# Swaps in a nanobody against nitrogen regulatory protein P-II

Target, nitrogen regulatory protein P-II: MHHRKRIEIVVERVRADDVTDLLDRLGATGWTILPVLSGRGRRGVRLGGDLSGVLDNVVIVCIASEAVTARVLDASDELLGARPAIVSITDCTVLRADHF

Starting nanobody, numbered sequentially along the chain: EVQLVESGGGLVQAGGSLRLFCAASGFTFSEYLMAWLRQAPGKRREWVADISTSGEIDYADSVKDRFTISRDNAKNTVSLQMNSLKPEDTAIYFCARYYLGPTIILTAPNPENRYWGQGTQVTVSS

A model of the two together, with the target as the first chain:
């Protein structure tokens, strides 16, 4: 049993490929993209719903080492400063460390 | 006030060795992943080595087997032993800390989760 981080990134769909490319460059071994059906934010950030077909949000999930997670924190300033995004990071335990 | 002060840099011939030190203060050192980053002129800052709160270590491929990171939680220090130095190792080396606690939520840039010092210059001559 091995300790890892679960990284969740809520981002506009049009930015998803940029985020997954970044995760790959930072040494992430895998990620999953989940669609967002709907959401509500404090300042009217829309998660889900589509007036033009390009503004849907997704959640990108990545299980990563502490080292990869630190690299994500280093890179997240660029993503968070450019467009709305939410990065959440929590602890998790994995059964097969060499897979993550 | 959070402080990370790097030392031990200098000029060395290729094949030589240097040991860098980082003295930390102003925070609970044992709760942070510690790392060494480096930045050569005209290049992006790159990850060199890190050591987690539990002592797990990772190295960039370019320095693996030549560099050794270690930490001393009693003295609030992290060090980087650099052997078999090459001219491409020439850079400013920064000590960095990262808080990766049980839960982090970011909606804007958060400098409090990460911090690095002013750096120490390493120059490897051929």
């Amino acid at each position: 049993m091995h300790h890892r981080k679960r990284i969740e990134i809520v981002v506009e769909r049009v930015r998803a490929d940029d985020v997954t490319d970044l995760l790959d460059r930072l040494g992430a071994t895998g990620w999953t993209i989940l669609p967002v059906l709907s959401g509500r934010g404090r300042r009217g950030v829309r998660l889900g719903g589509d007036l033009s077909g390009v503004l849907d949000n997704v959640v990108i999930v990545c299980i990563a080492s502490e080292a990869v997670t630190a690299r994500v924190l280093d890179a997240s300033d660029e993503l968070l400063g450019a467009r709305p995004a939410i990065v959440s990071i929590t602890d998790c335990t994995v059964l097969r460390a060499d897979h993550f | 006030e959070v402080q990370l002060v790097e030392s031990g840099g200098g000029l060395v011939q290729a094949g030589g060795s240097l040991r860098l030190f980082c003295a930390a203060s102003g925070f609970t050192f044992s709760e942070y992943l510690m790392a060494w980053l480096r930045q050569a002129p005209g290049k992006r800052r790159e990850w060199v080595a890190d050591i987690s709160t539990s002592g797990e270590i990772d190295y960039a491929d370019s320095v693996k087997d030549r560099f050794t990171i270690s930490r001393d939680n009693a003295k609030n220090t992290v060090s980087l032993q650099m052997n078999s130095l090459k001219p491409e190792d020439t850079a400013i080396y920064f000590c960095a800390r990262y808080y990766l606690g049980p839960t982090i939520i970011l909606t804007a840039p958060n400098p409090e989760n990460r911090y690095w010092g002013q750096g120490t210059q390493v120059t490897v001559s051929s």

All structures and binding outcomes here are computer predictions, not measurements.

1. What does S52H/D58Y, in CDR2, do to the starting design? Predicted affinity falls sharply. The binder's Ser52 rests against target Glu66, while its Asp58 touches target Ala67 and forms a salt bridge with Arg71. The candidate cannot be placed reliably on the target, perhaps because two rings crowd this helix.

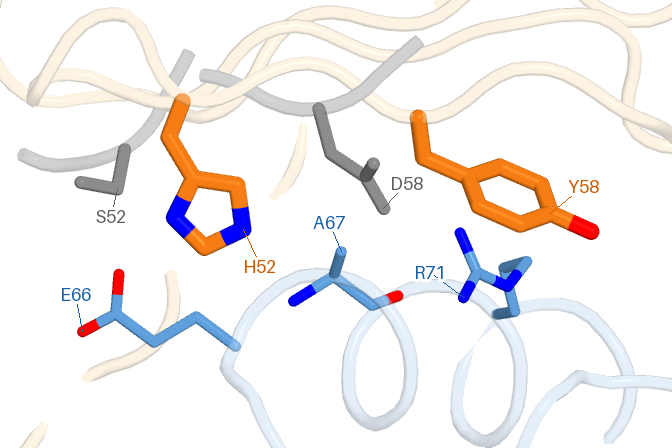
S52H/D58Y beside target Glu66, Ala67 and Arg71, with old side chains gray, new ones orange and target residues blue. These views use one predicted model apiece and draw its polar contacts as dashes; only those that persist from model to model count as bonds in the text.

2. How does Y98N/A108F, in CDR3, fare? The modelled interface deteriorates badly, leaving no dependable pose. Binder Tyr98 lies against target Ala70 and Asp74 and hydrogen-bonds to the latter, whereas binder Ala108 only grazes target Leu80. Asparagine may be too small to replace the ring, though either swap could be responsible.

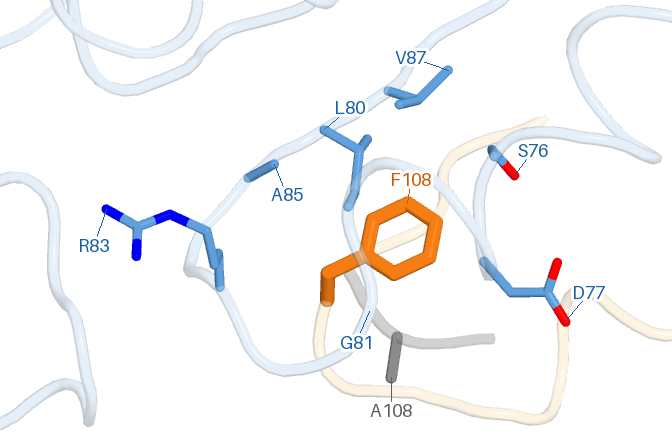
A108F near target Ser76, Leu80, Ala85 and Val87.

3. What follows from L33I/I105F? Predicted affinity falls steeply. Leu33 in CDR1 leans on target Glu66, and Ile105 in CDR3 skims the target strand from Ile86 to Ser88. The new contacts are uncertain, but branching nearer the backbone at 33 or a ring at 105 could disturb the loops.

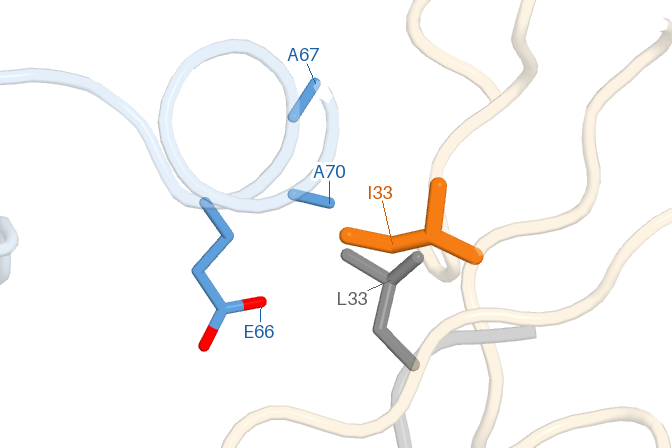
L33I beside target Glu66, Ala67 and Ala70.

4. Does D58Q/R114H help or hurt? The modelled interface deteriorates greatly, and no clear pose emerges. Binder Asp58 pairs with target Arg71, and Arg114 in CDR3 forms salt bridges with target Asp74 and Asp77. Histidine is shorter than arginine and mostly neutral, so it probably serves that acidic patch poorly.

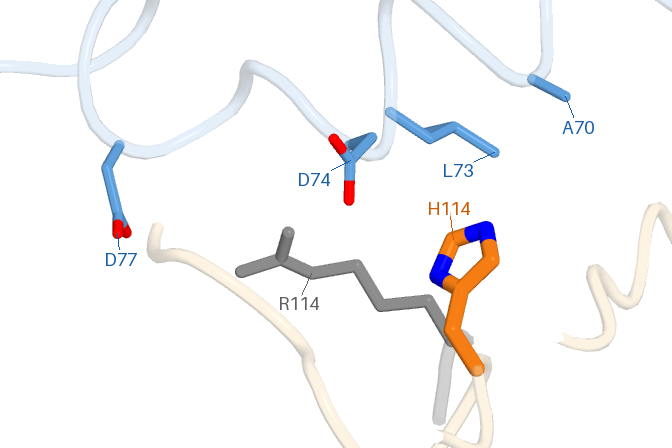
R114H with target Leu73, Asp74 and Asp77.

5. Where does T107W/R114L take the design? Predicted affinity falls a long way, with the binder's placement unresolved. Tryptophan adds bulk where Thr107 in CDR3 meets target Ile86, and leucine cannot make Arg114's salt bridges. Losing that positive charge is again a plausible cause, although it is not tested alone.

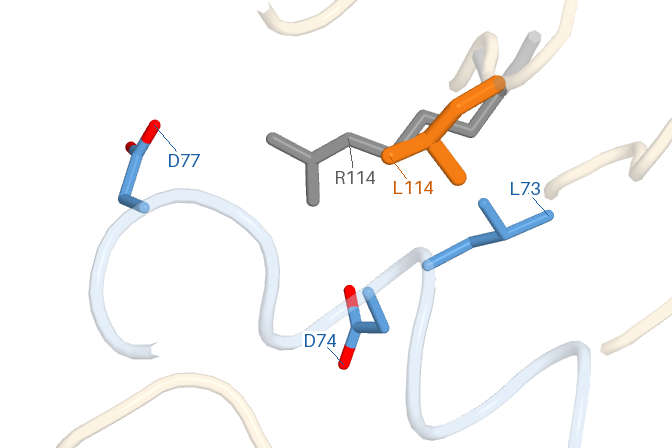
R114L with target Leu73, Asp74 and Asp77.

6. What is the effect of L33D/I104Y? The modelled interface deteriorates severely. Ile104 in CDR3 lies against target Ile89, their backbones joined by hydrogen bonding. With no trustworthy new pose, one can only infer that tyrosine may upset this pairing, or that binder Asp33 may repel target Glu66.

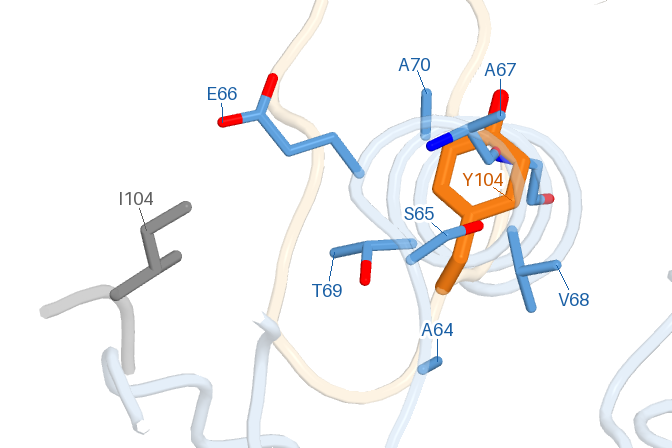
I104Y laid onto the earlier design's pose, with target residues Ala64 through Arg71.

7. How does L33D/P109T compare with the starting design? Predicted affinity falls heavily, and the pose is uncertain. An acid again replaces the leucine beside target Glu66. Threonine also removes the rigid ring of Pro109, which sits against target Asp77 and Leu80 and may help shape CDR3.

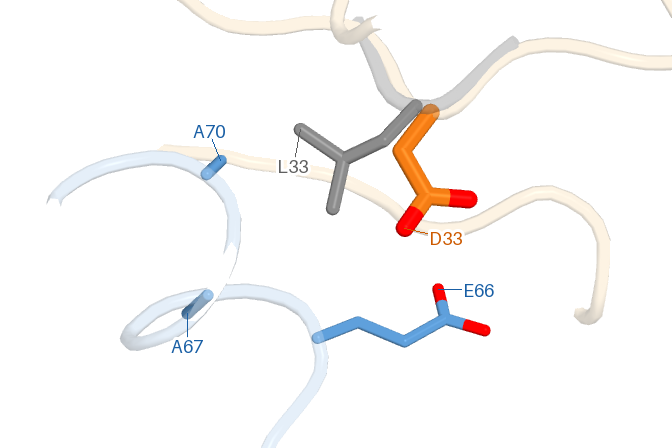
L33D laid onto the earlier design's pose, near target Glu66, Ala67 and Ala70.

8. What happens with I104V/R114K? Predicted affinity rises, and this candidate becomes the working design. Binder Val104 keeps both the backbone pairing and the packing with target Ile89. Binder Lys114 retains the salt bridge to target Asp77 and the hydrogen bond to Asp74's backbone, and adds a hydrogen bond to Ser76. The salt bridge to target Asp74 passes to framework Arg45. Elsewhere, binder Thr103 eases off target Thr90, and binder Glu56 approaches the like-charged target Glu66. Both swaps preserve their chemistry in a smaller side chain, which may fit better, but neither can claim the gain alone.

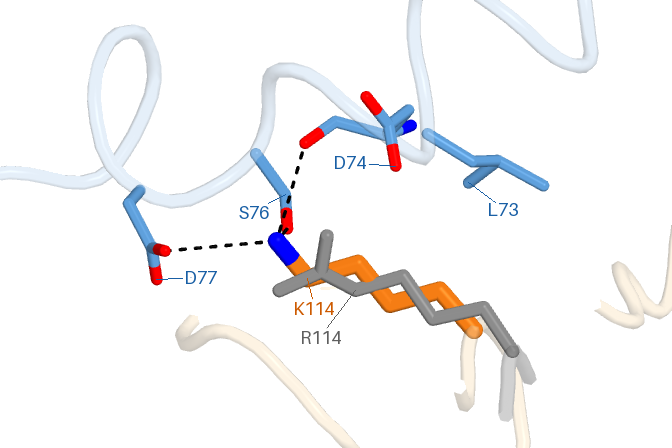
R114K among target Leu73, Asp74, Ser76 and Asp77.

9. Which way does D50F/P109L move the working design? The modelled interface deteriorates drastically, with no reliable placement. Asp50 in CDR2 adjoins target Ala67, where phenylalanine may lack room. Leucine keeps binder position 109 nonpolar but gives up proline's restraint on the backbone.

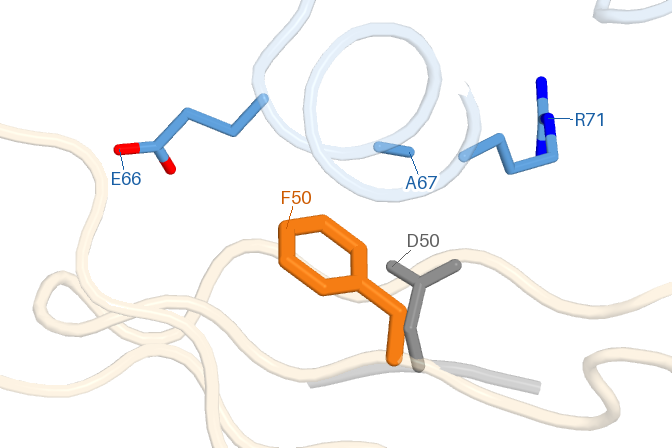
D50F beside target Glu66, Ala67 and Arg71.

10. What does L33I/L100N bring? A large fall in predicted affinity results, and the new contacts are unresolved. Binder Leu33 touches target Glu66 and Ala70, while Leu100 in CDR3 nestles among target Lys5, Glu66, Thr69, Ala70 and Leu73. Polar asparagine is probably a poor match for their hydrocarbon portions, though L33I may also contribute.

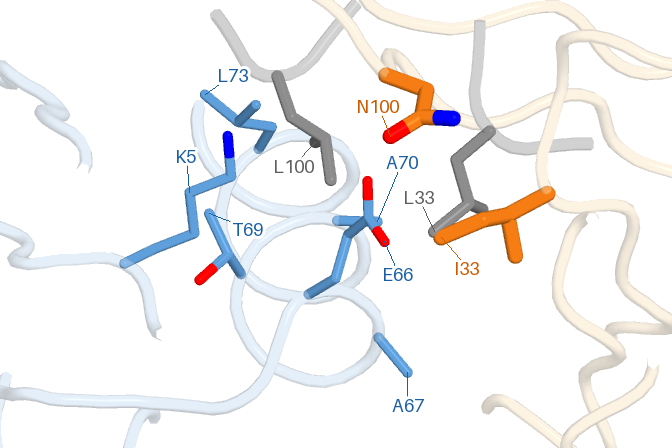
L33I/L100N with target Lys5, Glu66, Thr69, Ala70 and Leu73.

11. How does the design respond to E56I/G101D? Its modelled interface deteriorates markedly, leaving the pose in doubt. Replacing Glu56 in CDR2 removes a negative charge near target Glu66, which might be expected to help. However, Gly101 in CDR3, lightly touching target Lys5, may need a backbone shape or tight space that aspartate cannot manage.

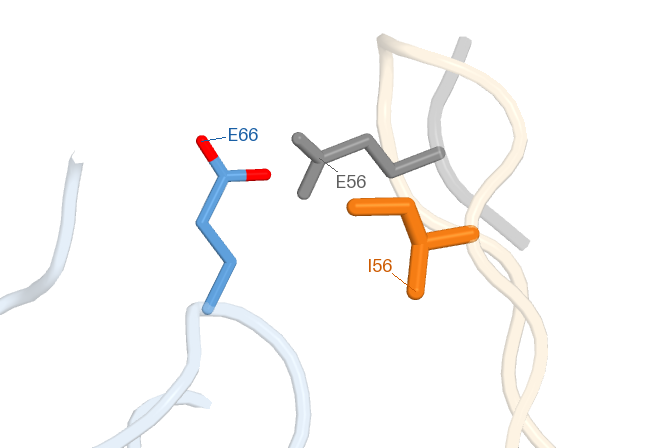
E56I next to target Glu66.

12. What comes of Y98F/L100M? The modelled interface improves, and both swaps join the working design. Binder Phe98 loses the hydrogen bond to target Asp74 but still covers Ala70, Leu73 and Asp74, suggesting that the ring matters more than the hydroxyl. Binder Met100 keeps leucine's contacts except target Leu73, including the hydrogen bond from its backbone to target Lys5. Framework Trp47 gains a hydrogen bond to target Asp74. At target Glu66, binder Thr53 takes over hydrogen bonding from Ser52, and binder Glu56 is no longer close. The benefit may lie in this wider resettling.

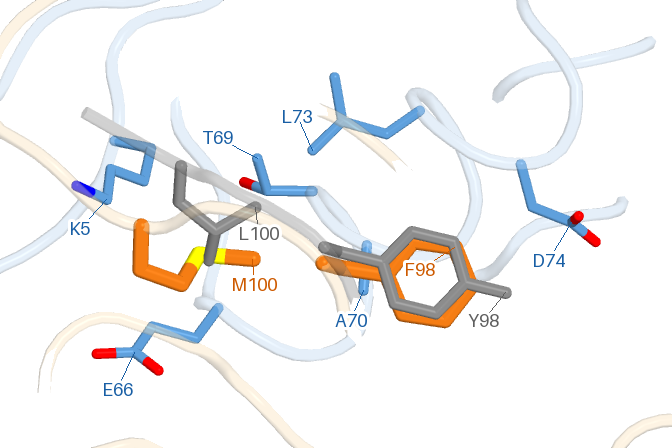
Y98F/L100M with target Lys5, Glu66, Ala70, Leu73 and Asp74.

13. Is L33N/L106Y a gain or a loss? Predicted affinity falls far, and no convincing pose is found. Leu106 in CDR3 rests on target Val87 and pairs with its backbone, an arrangement that bulkier tyrosine could disrupt. Asparagine at binder position 33 also offers less nonpolar surface to target Glu66 and Ala70.

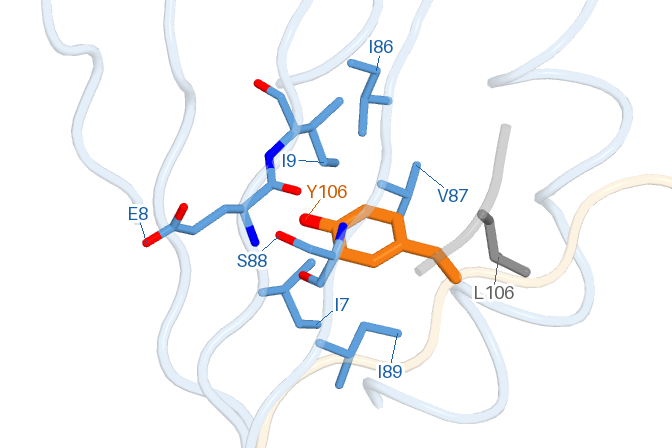
L106Y laid onto the earlier design's pose, near target Ile86, Val87, Ser88 and Ile89.

14. How does A108F/N113S, in CDR3, turn out? Predicted affinity falls, so neither swap is kept. Binder Phe108 reaches well beyond alanine's light touch, contacting target Ser76, Leu80, Gly81, Ala85 and Val87 and pairing backbones with Ala85. Binder position 113 stays peripheral, brushing target Asp77 instead of Leu73. Meanwhile, binder Thr107 leaves target Ile86, and binder Lys114 loses its packing and hydrogen bond with target Asp74. These losses may outweigh the local gains.

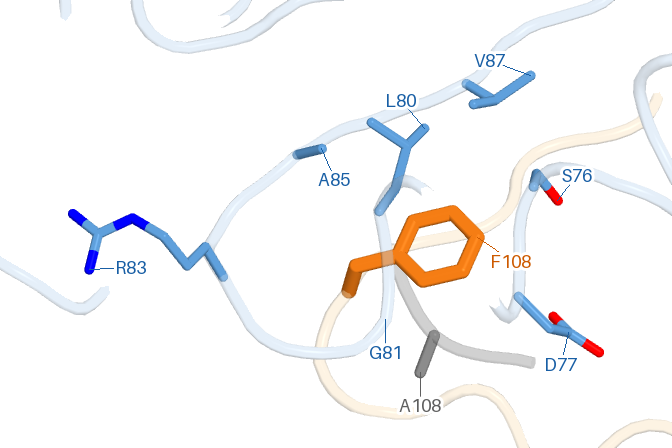
A108F, with the old binder laid onto the new pose, near target Ser76, Leu80, Ala85 and Val87.

15. What results from L33Y/P102Y? The modelled interface deteriorates sharply, and the binder has no settled position. Pro102 in CDR3 makes a backbone hydrogen bond with the backbone of target Asp91, and its rigidity may support that geometry. Tyrosine could also be too large for binder Leu33's place against target Glu66 and Ala70.

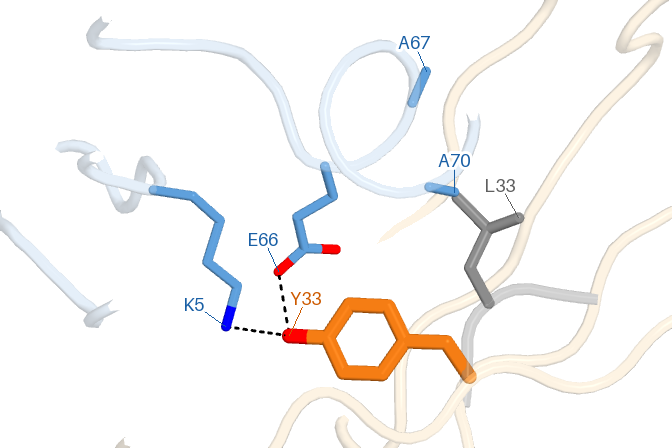
L33Y near target Lys5, Glu66, Ala67 and Ala70.

16. Where does D58E/M100L leave the design? Predicted affinity falls steeply. Yet binder Glu58 keeps the salt bridge to target Arg71 and adds contact with Ala67, while binder Leu100 trades packing on target Lys5 for Leu73. Elsewhere, binder Gly101 loses its hydrogen bond to target Lys5, and binder Thr53 and Lys114 stop packing against target Glu66 and Asp74, respectively. These modest shifts do not readily explain so large a fall.

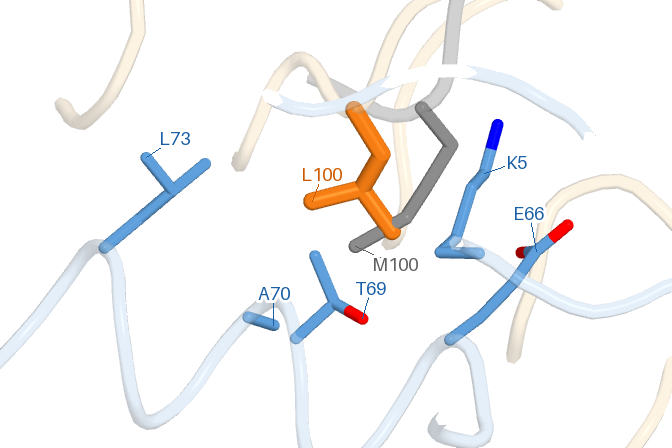
M100L among target Lys5, Glu66, Thr69, Ala70 and Leu73.

17. What difference does D58S/A108K make? Predicted affinity rises, and the working design takes both swaps. Binder Ser58 gives up the salt bridge and only brushes target Ala67 and Arg71. Binder Lys108, like alanine, hardly reaches target Leu80, and binder Thr107 loses its packing with target Ile86. The contacts do not explain the gain, but they suggest that the salt bridge from position 58 is dispensable.

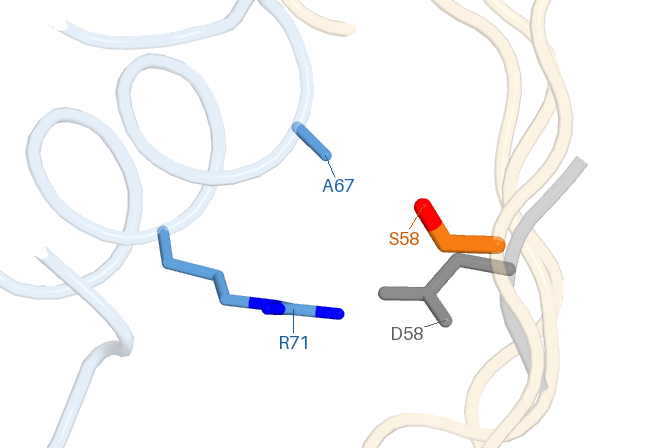
D58S beside target Ala67 and Arg71.

18. How does P102Y/T103L perform? The modelled interface deteriorates greatly, with no credible pose, and the working design stands. Thr103 in CDR3 only skirts target Ile89 and Thr90, whereas binder Pro102 pairs with the backbone of target Asp91. Losing the proline is a reasonable suspect, though that swap is never tested alone.

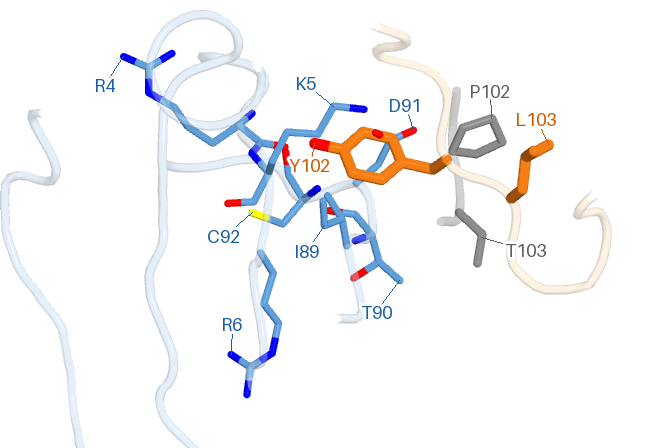
P102Y/T103L laid onto the earlier design's pose, near target Lys5, Ile89, Thr90 and Asp91.

The best design is candidate 17, which carries D58S/Y98F/L100M/I104V/A108K/R114K and has far higher predicted affinity than the start.

Its sequence is: EVQLVESGGGLVQAGGSLRLFCAASGFTFSEYLMAWLRQAPGKRREWVADISTSGEISYADSVKDRFTISRDNAKNTVSLQMNSLKPEDTAIYFCARFYMGPTVILTKPNPENKYWGQGTQVTVSS

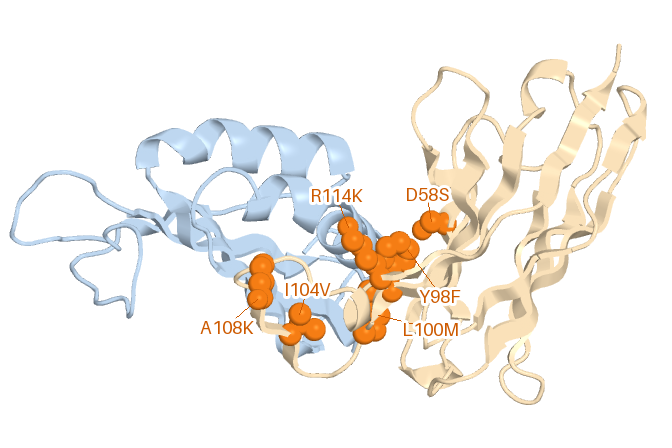
The whole final complex, with the target pale blue, the binder pale orange and side chains that differ from the start as orange spheres.

Against this target, the predictions favor a CDR3 that grips both a strand and a helix. Binder Pro102, Val104 and Leu106 pair their backbones with target Asp91, Ile89 and Val87, and modest nonpolar side chains appear to suit these positions. On the target helix from Glu66 to Leu80, the favored binder offers leucine at 33, an aromatic ring at 98, a flexible hydrophobic residue such as methionine at 100, and proline at 109. Binder Gly101 presents its backbone to target Lys5.

Around this core, the predictions favor complementary polar groups: positive charges at binder positions 45 and 114 for target Asp74 and Asp77, binder Asp50 for target Arg71, and small hydroxyl side chains at 52 and 53 beside target Glu66. Serine suffices at binder position 58. The predictions disfavor candidates that put large rings at 50, 52, 58 or 102 through 108, replace Leu33, Gly101 or either proline, put asparagine at 98 or 100, or remove the charge at 114. Because every candidate carries two swaps, each single-position preference remains an inference.